User: Which surface of the sterol-binding protein from Sporosarcina does this nanobody cover?

Target: MVIEYEKGLQQTWLEIERKLNDDSAPIQGLNVSYGFNLSGEESGNYVLVFADNQASVTAKETDEADCTLTMKVEDFYKLLAGKLNTTTAFMMGKLKVKGSLGLALKLENILTQYRF

Starting nanobody: EVQLVESGGGVVQPGRSLRLSCAASGFTYNNYDDHWVRQAPGKGLEWIGNINSGGNTEYNPSLKSLVTISRDDSTNTLYLQMNSLRAEDTAIYYCARVVFYDDSSGLYIDVKIYWGKGTLVTVSS

Backbone model:
Amino acid sequence: MVIEYEKGLQQTWLEIERKLNDDSAPIQGLNVSYGFNLSGEESGNYVLVFADNQASVTAKETDEADCTLTMKVEDFYKLLAGKLNTTTAFMMGKLKVKGSLGLALKLENILTQYRF
Amino acid sequence: EVQLVESGGGVVQPGRSLRLSCAASGFTYNNYDDHWVRQAPGKGLEWIGNINSGGNTEYNPSLKSLVTISRDDSTNTLYLQMNSLRAEDTAIYYCARVVFYDDSSGLYIDVKIYWGKGTLVTVSS
């Protein structure tokens, strides 16, 4: 019997949350929420909150986030791998941002400090 | 007041070359990336490429062999050289400057994007 327990989007978010909390130095002092509207063969809406020197991820609507990123899941994986420049992706139309592009750039700077 | 002004657009025959200019004025920060973007009639924006403050360039892979981006820092002027122009290169061409600021807290980055008004290039016989 093959149990195909997906290394899908939900498992990826659990790893992100765990690694950010295992080494929270890059998120020290931040008080900000990031929404993710991810599309493709895996889709979902997630909110990542940095507060109290901790990270938390919730699958929910992104309406209230300080900065919401709308992108394809394959581009999200490139972001996690350090292979997506958020400014260029925005100028190319691959990344849509509600809120400030500066918050999105800060997120890129944080995430590229980790291996996911 | 900061400003970006494109020039050099016009009507050009297929197969010809054209150089567009983008004059930047009023910018006091030197941490920025400059971009060229175009919009063909009835289409969305198409990114052409960029040049960062250090002079390094990156290009849309589909256009890389046809275009060159450069900047003259002494005149603060961005250039787009286009070769072997085709009818599908007819578009409004925009320059944009993305300026990066540290915010007052030191914890975040402020980013502002300044756009030119665009210059029309028409490739037609």

Advisor: It covers a largely helical, hydrophobic patch, spanning target Thr87 to Met92 and Leu101 to Lys106, with a loop around Leu30 and Asn31 alongside. The nanobody meets it mainly through CDR3, with help from CDR1, CDR2 and the framework. Numbering is sequential along each chain and follows no antibody scheme.

All structures and binding effects here are computed predictions, not experimental measurements. Each variant is compared with the template, meaning the best design so far.

User: What happens with Asn50Tyr in CDR2 and Phe100Leu in CDR3?

Advisor: The variant scores below the template. Binder Asn50 normally hydrogen bonds to target Thr88, and binder Phe100 rests against target Leu105. The variant cannot be placed reliably, so its contacts are unknown. Tyrosine may be too large to replace asparagine in that bond, but the effects of the substitutions cannot be separated.

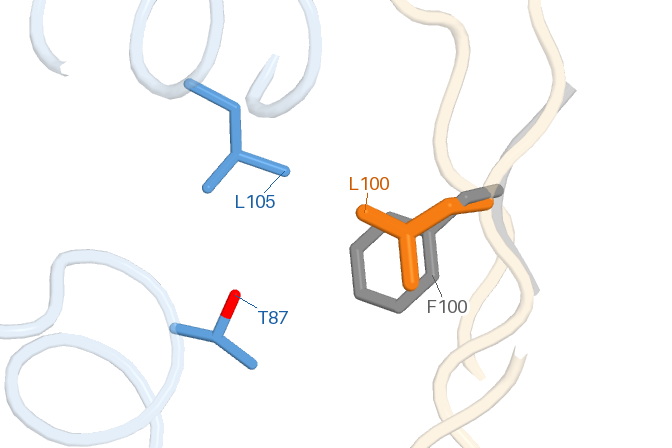
Phe100Leu is shown with the old side chain gray, the new one orange, and target Thr87 and Leu105 blue. Each close-up shows one of several predicted models, with close polar atoms joined by dashes; only those that persist from model to model count as bonds in the text.

User: How about Asn30Thr in CDR1 with Leu107Asp in CDR3?

Advisor: This pair is predicted to be very harmful. Binder Asn30 has no stable contact, while binder Leu107 hydrogen bonds through its backbone to target Lys106. Aspartate could make the same backbone bond, yet no dependable binding arrangement emerges. Exchanging a hydrophobic side chain for a charge may change how the loop sits.

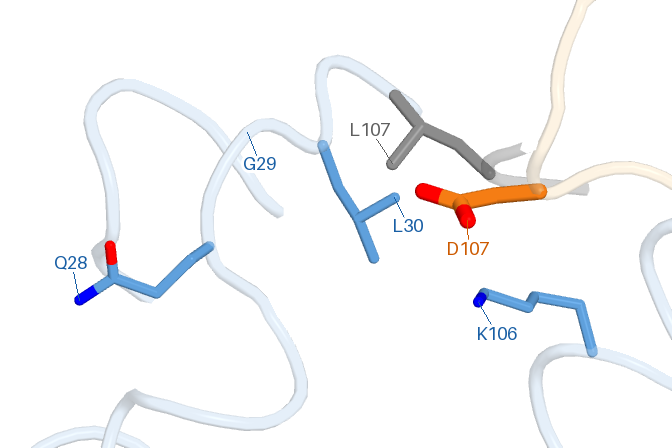
Leu107Asp is shown with target Gln28, Gly29, Leu30 and Lys106.

User: And Leu107Asp with Ile109Leu, also in CDR3?

Advisor: It scores far below the template. Binder Ile109 lies against target Leu105, and leucine would keep the hydrophobicity while moving the branch point. The new contacts are again uncertain. Leu107Asp is the shared suspect, although it is not tested alone.

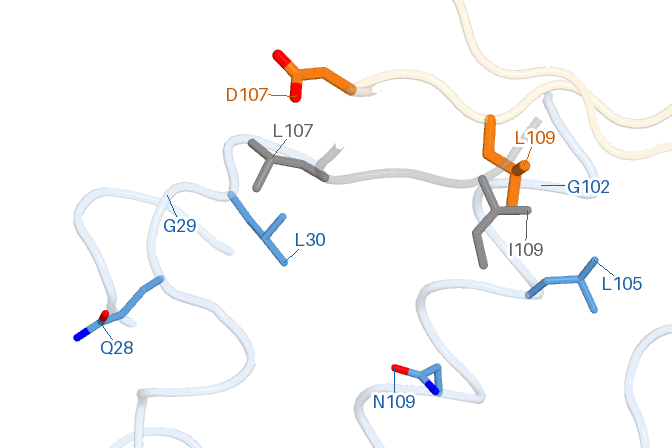
Ile109Leu and Leu107Asp appear with target residues including Leu30, Gly102 and Leu105.

User: What do His35Thr in CDR1 and Tyr108Leu in CDR3 do?

Advisor: Together they are predicted to be strongly harmful. Binder His35 touches target Met91. Binder Tyr108 nestles against target Leu30 and Leu103 and hydrogen bonds to the backbone of target Asn31. The variant has no trustworthy placement, perhaps because both rings give way to smaller side chains and leucine lacks a hydroxyl.

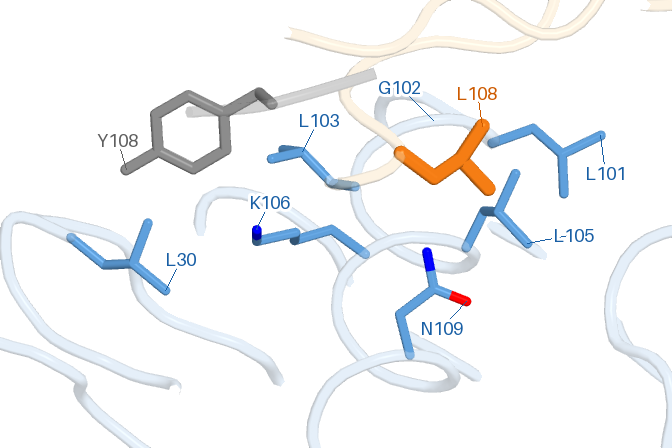
Tyr108Leu is laid onto the earlier design's pose, with target residues including Leu30, Leu103 and Lys106.

User: What about Asp33Gln in CDR1 and Gly106Asp in CDR3?

Advisor: That variant scores below the template. Neither original residue holds a lasting contact. The new Gln33 only grazes target Thr87 and Thr88, and the new Asp106 finds no steady partner. Nearby, binder Leu107 loses its bond to target Lys106, and binder Tyr108 lets go of target Leu30 and Asn31. Replacing a flexible glycine may reshape CDR3.

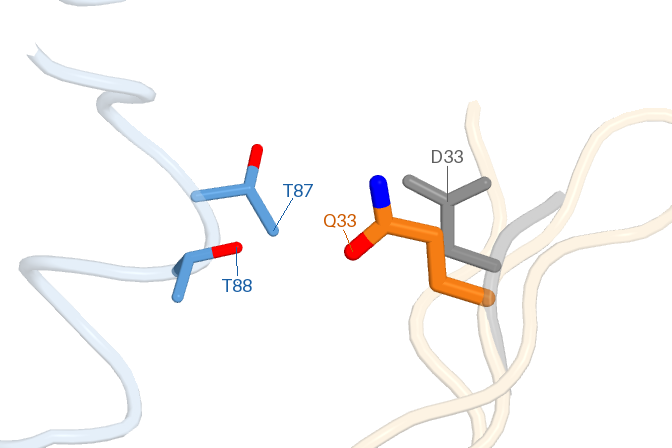
Asp33Gln is shown beside target Thr87 and Thr88.

User: Suppose Leu107Asp comes with Ile113Val, further along CDR3?

Advisor: The result scores far below the template. Binder Ile113 leans on target Phe90, which the shorter valine might reach less well, though the modelled complex is too uncertain to tell. Leu107Asp now accompanies large losses with three different partners, suggesting that aspartate is poorly suited to this position.

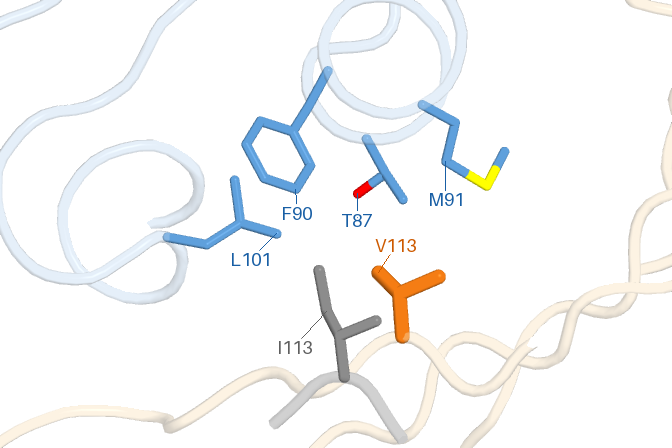
Ile113Val is shown among target Thr87, Phe90, Met91 and Leu101.

User: How do Tyr32Phe in CDR1 and Phe100Ile in CDR3 fare?

Advisor: The pair is predicted to be helpful, and both substitutions enter the template. Binder position 32 has no stable contact either way, while Ile100 meets target Leu105 as phenylalanine does. Elsewhere, binder Val98 gains target Met91, binder Ile109 gains target Gly102, and the backbone bond to target Lys106 passes from binder Leu107 to Gly106.

A compact, beta-branched side chain may let CDR3 settle differently against the helices. Binder Tyr108 loses target Leu30 and Asn31 here too, so that loss need not lower a design's standing.

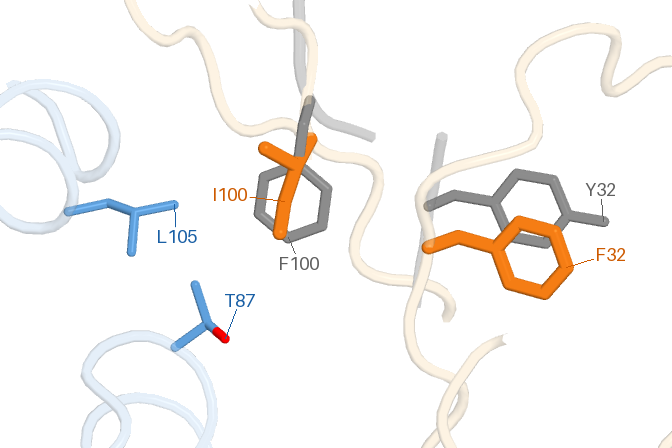
Phe100Ile and Tyr32Phe appear with target Thr87 and Leu105.

User: What if Phe32Tyr restores the tyrosine, alongside Asp102Glu in CDR3?

Advisor: This is predicted to be harmless, scoring about level with the template, which stays unchanged. Neither position steadily engages the target before or after. Binder His35 picks up target Thr88 and binder Val111 picks up target Gly102, without evident benefit. Phenylalanine at binder position 32 appears dispensable.

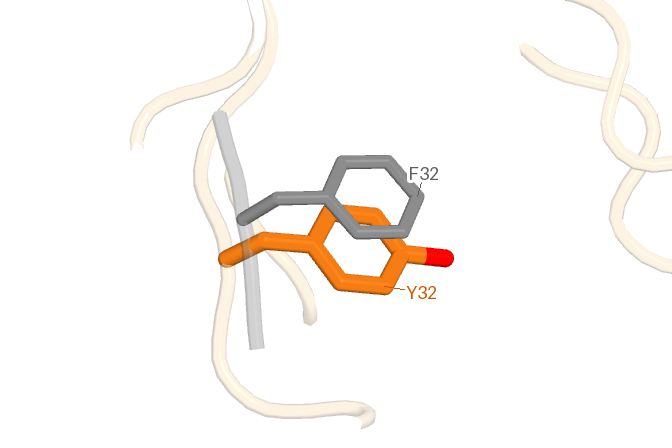
Phe32Tyr is shown with no target residue close enough to draw.

User: And Asp33Phe with Ile113Thr?

Advisor: These are predicted to be very harmful. In the template, binder Asp33 just brushes target Thr87, while binder Ile113 sits against target Phe90 and Met91. No reliable complex emerges for the variant. A smaller, polar threonine probably suits those hydrophobic neighbours poorly, though the bulky phenylalanine could also contribute.

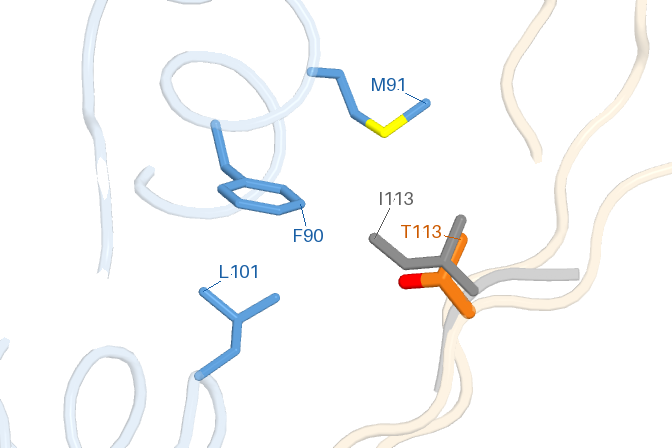
Ile113Thr is shown with target Phe90, Met91 and Leu101.

User: What comes of Gly106Glu and Val111Met, both in CDR3?

Advisor: The variant scores far below the template. Binder Gly106 supplies the backbone bond to target Lys106, and binder Val111 touches target Leu101. Where their replacements sit is unresolved. Glutamate might attract the lysine, but it allows fewer backbone shapes than glycine, and methionine may be too long for the valine's space.

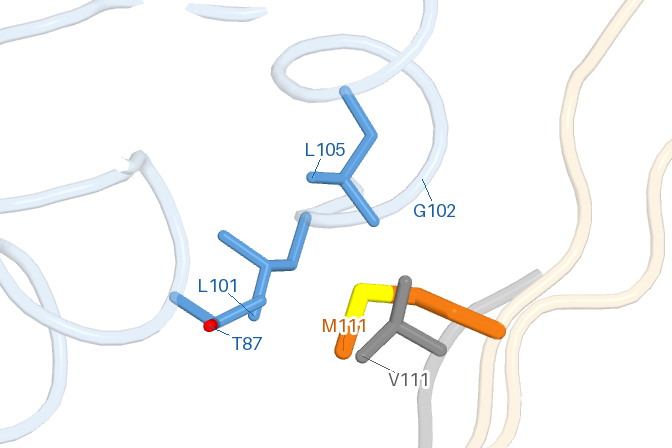
Val111Met appears with target Thr87, Leu101, Gly102 and Leu105.

User: How does CDR1 respond to Asp33Ser and His35Phe?

Advisor: The combination is predicted to be strongly harmful. Ser33 gives up the aspartate's faint touch on target Thr87. Phe35 keeps the histidine's contact with target Met91 and adds Thr87 and Thr88. However, binder Trp47 loses target Met91, and binder Asn50 loses its hydrogen bond to target Thr88. The larger, nonpolar ring may gain its contacts at its neighbours' expense.

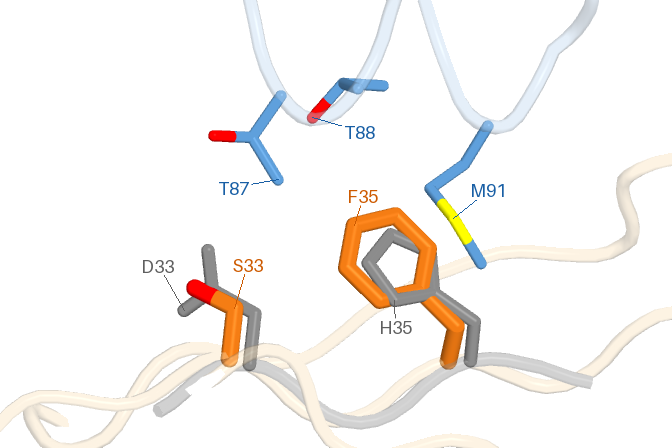
His35Phe and Asp33Ser are shown with target Thr87, Thr88 and Met91.

User: What about Asp33His with Val98Pro, near the start of CDR3?

Advisor: It scores far below the template. His33 loses the light contact with target Thr87. Binder Val98 reaches both target Thr87 and Met91, whereas Pro98 retains only Thr87. Proline also constrains the backbone and removes an amide hydrogen, which could disturb the base of the loop.

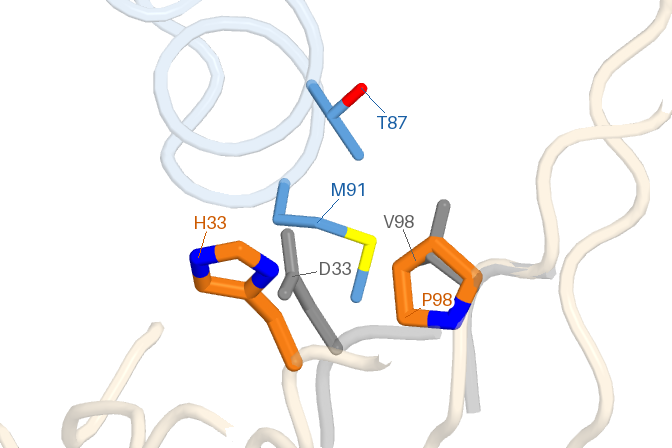
Val98Pro and Asp33His appear beside target Thr87 and Met91.

User: And the reversal Ile100Phe, paired with Ile109Gln?

Advisor: That pairing is predicted to be very harmful. Binder Ile100 and Ile109 both meet target Leu105, with Ile109 also touching target Gly102 and Lys106. The variant cannot be positioned with confidence. Because the starting design accommodates Phe100, the reversal alone seems an incomplete explanation, and polar glutamine may be a poor cover for the target's leucine.

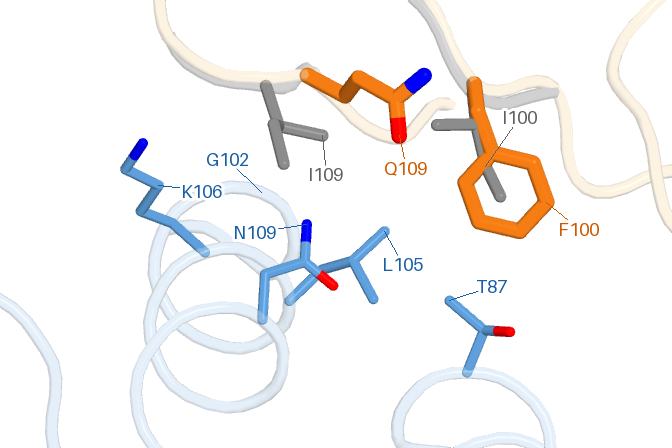
Ile109Gln and Ile100Phe are laid onto the earlier design's pose, with target residues including Gly102, Leu105 and Lys106.

User: What is the effect of His35Trp with Gly106Asp?

Advisor: This variant scores far below the template. It alters both binder His35, which rests on target Met91, and the glycine whose backbone bonds to target Lys106. Its own contacts are uncertain. Tryptophan may crowd its site and aspartate may restrict the loop, in keeping with the earlier losses when this glycine is replaced.

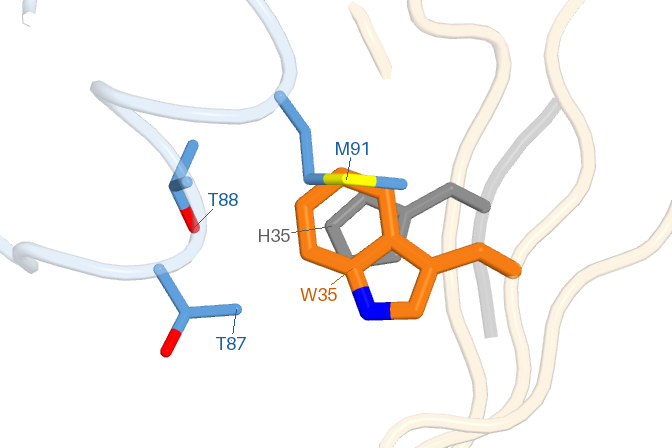
His35Trp is shown with target Thr87, Thr88 and Met91.

User: How about Phe32Tyr with Gly54Glu in CDR2?

Advisor: It scores about the same as the template, so neither substitution is kept. Both positions lack steady target contacts, with old or new side chains. This again hints that the earlier gain owes more to Phe100Ile than to Tyr32Phe, although each reversal of position 32 comes with another change.

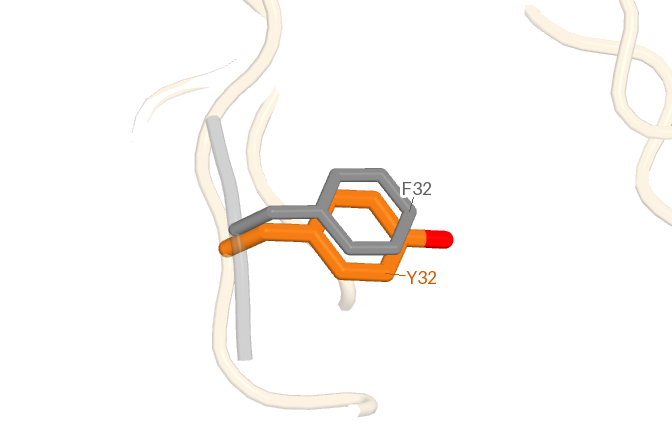
Phe32Tyr appears without target residues, as none is near enough to draw.

User: What do Ile109Trp and Ile113Met do?

Advisor: They are predicted to be harmful together. Met113 keeps the contacts with target Phe90 and Met91. Trp109 retains target Leu105 and Lys106 but trades target Gly102 for Asn109. Binder Tyr108 gains target Leu30, Val32 and the bond to Asn31.

Against that, binder Val98 leaves target Met91, and the hydrogen bonds from binder Asn50 to target Thr88 and from binder Gly106 to target Lys106 disappear. The added bulk may favor one side of the interface while loosening the other.

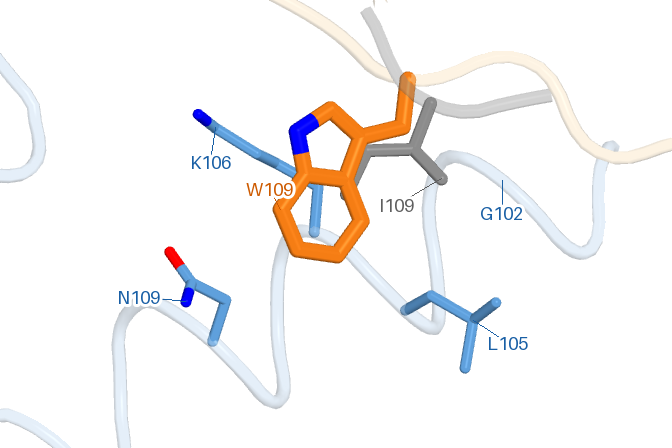
Ile109Trp is shown with target Gly102, Leu105, Lys106 and Asn109.

User: And Tyr101His with Ser105Thr, both in CDR3?

Advisor: This variant scores above the template and replaces it. Neither binder position has a stable target contact before or after, so direct contacts do not explain the gain. Binder Tyr108 regains target Leu30 and its bond to the Asn31 backbone, while the backbone bond to target Lys106 returns from binder Gly106 to Leu107. The pair may adjust the loop's shape, but neither substitution can be credited alone.

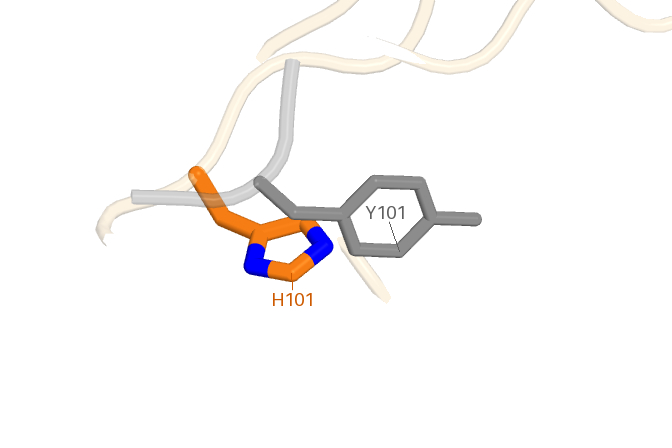
Tyr101His is shown with no target residue within drawing range.

User: Which design is best overall?

Advisor: The one carrying Tyr32Phe, Phe100Ile, Tyr101His and Ser105Thr. It scores far above the start, and its interface is predicted with confidence.

Final nanobody: EVQLVESGGGVVQPGRSLRLSCAASGFTYNNFDDHWVRQAPGKGLEWIGNINSGGNTEYNPSLKSLVTISRDDSTNTLYLQMNSLRAEDTAIYYCARVVIHDDSTGLYIDVKIYWGKGTLVTVSS

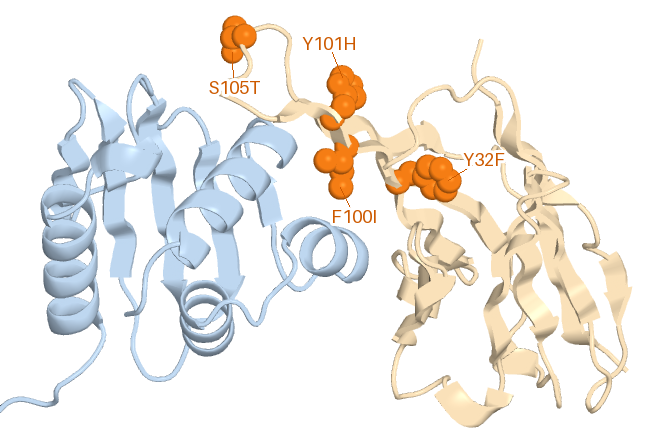
The whole final complex shows the target in pale blue and the binder in pale orange, with side chains that differ from the start as orange spheres.

User: What does this target want from a binder?

Advisor: The predictions favor compact, branched hydrophobic side chains along CDR3. Binder Val98 covers target Thr87 and Met91, binder Ile100 and Ile109 share target Leu105, binder Val111 lies over target Leu101, Gly102 and Leu105, and binder Ile113 meets target Phe90, Met91 and Leu101.

Around these, the favored design keeps binder His35 and framework Trp47 and Trp115 against target Met91, and the small, polar binder Asn50 bonded to target Thr88. Binder Tyr108 offers a ring and a hydrogen bond to the target's loop, while the CDR3 backbone bonds to target Lys106.

The predictions disfavor variants with acidic residues at binder positions 106 or 107, polar or larger residues at 109 or 113, methionine at 111, proline at 98, or the tested replacements of His35, Asn50 and Tyr108. Because substitutions come in pairs, these individual preferences remain inferences. The modelled gains come from keeping the hydrophobic contacts and making modest changes in and around them.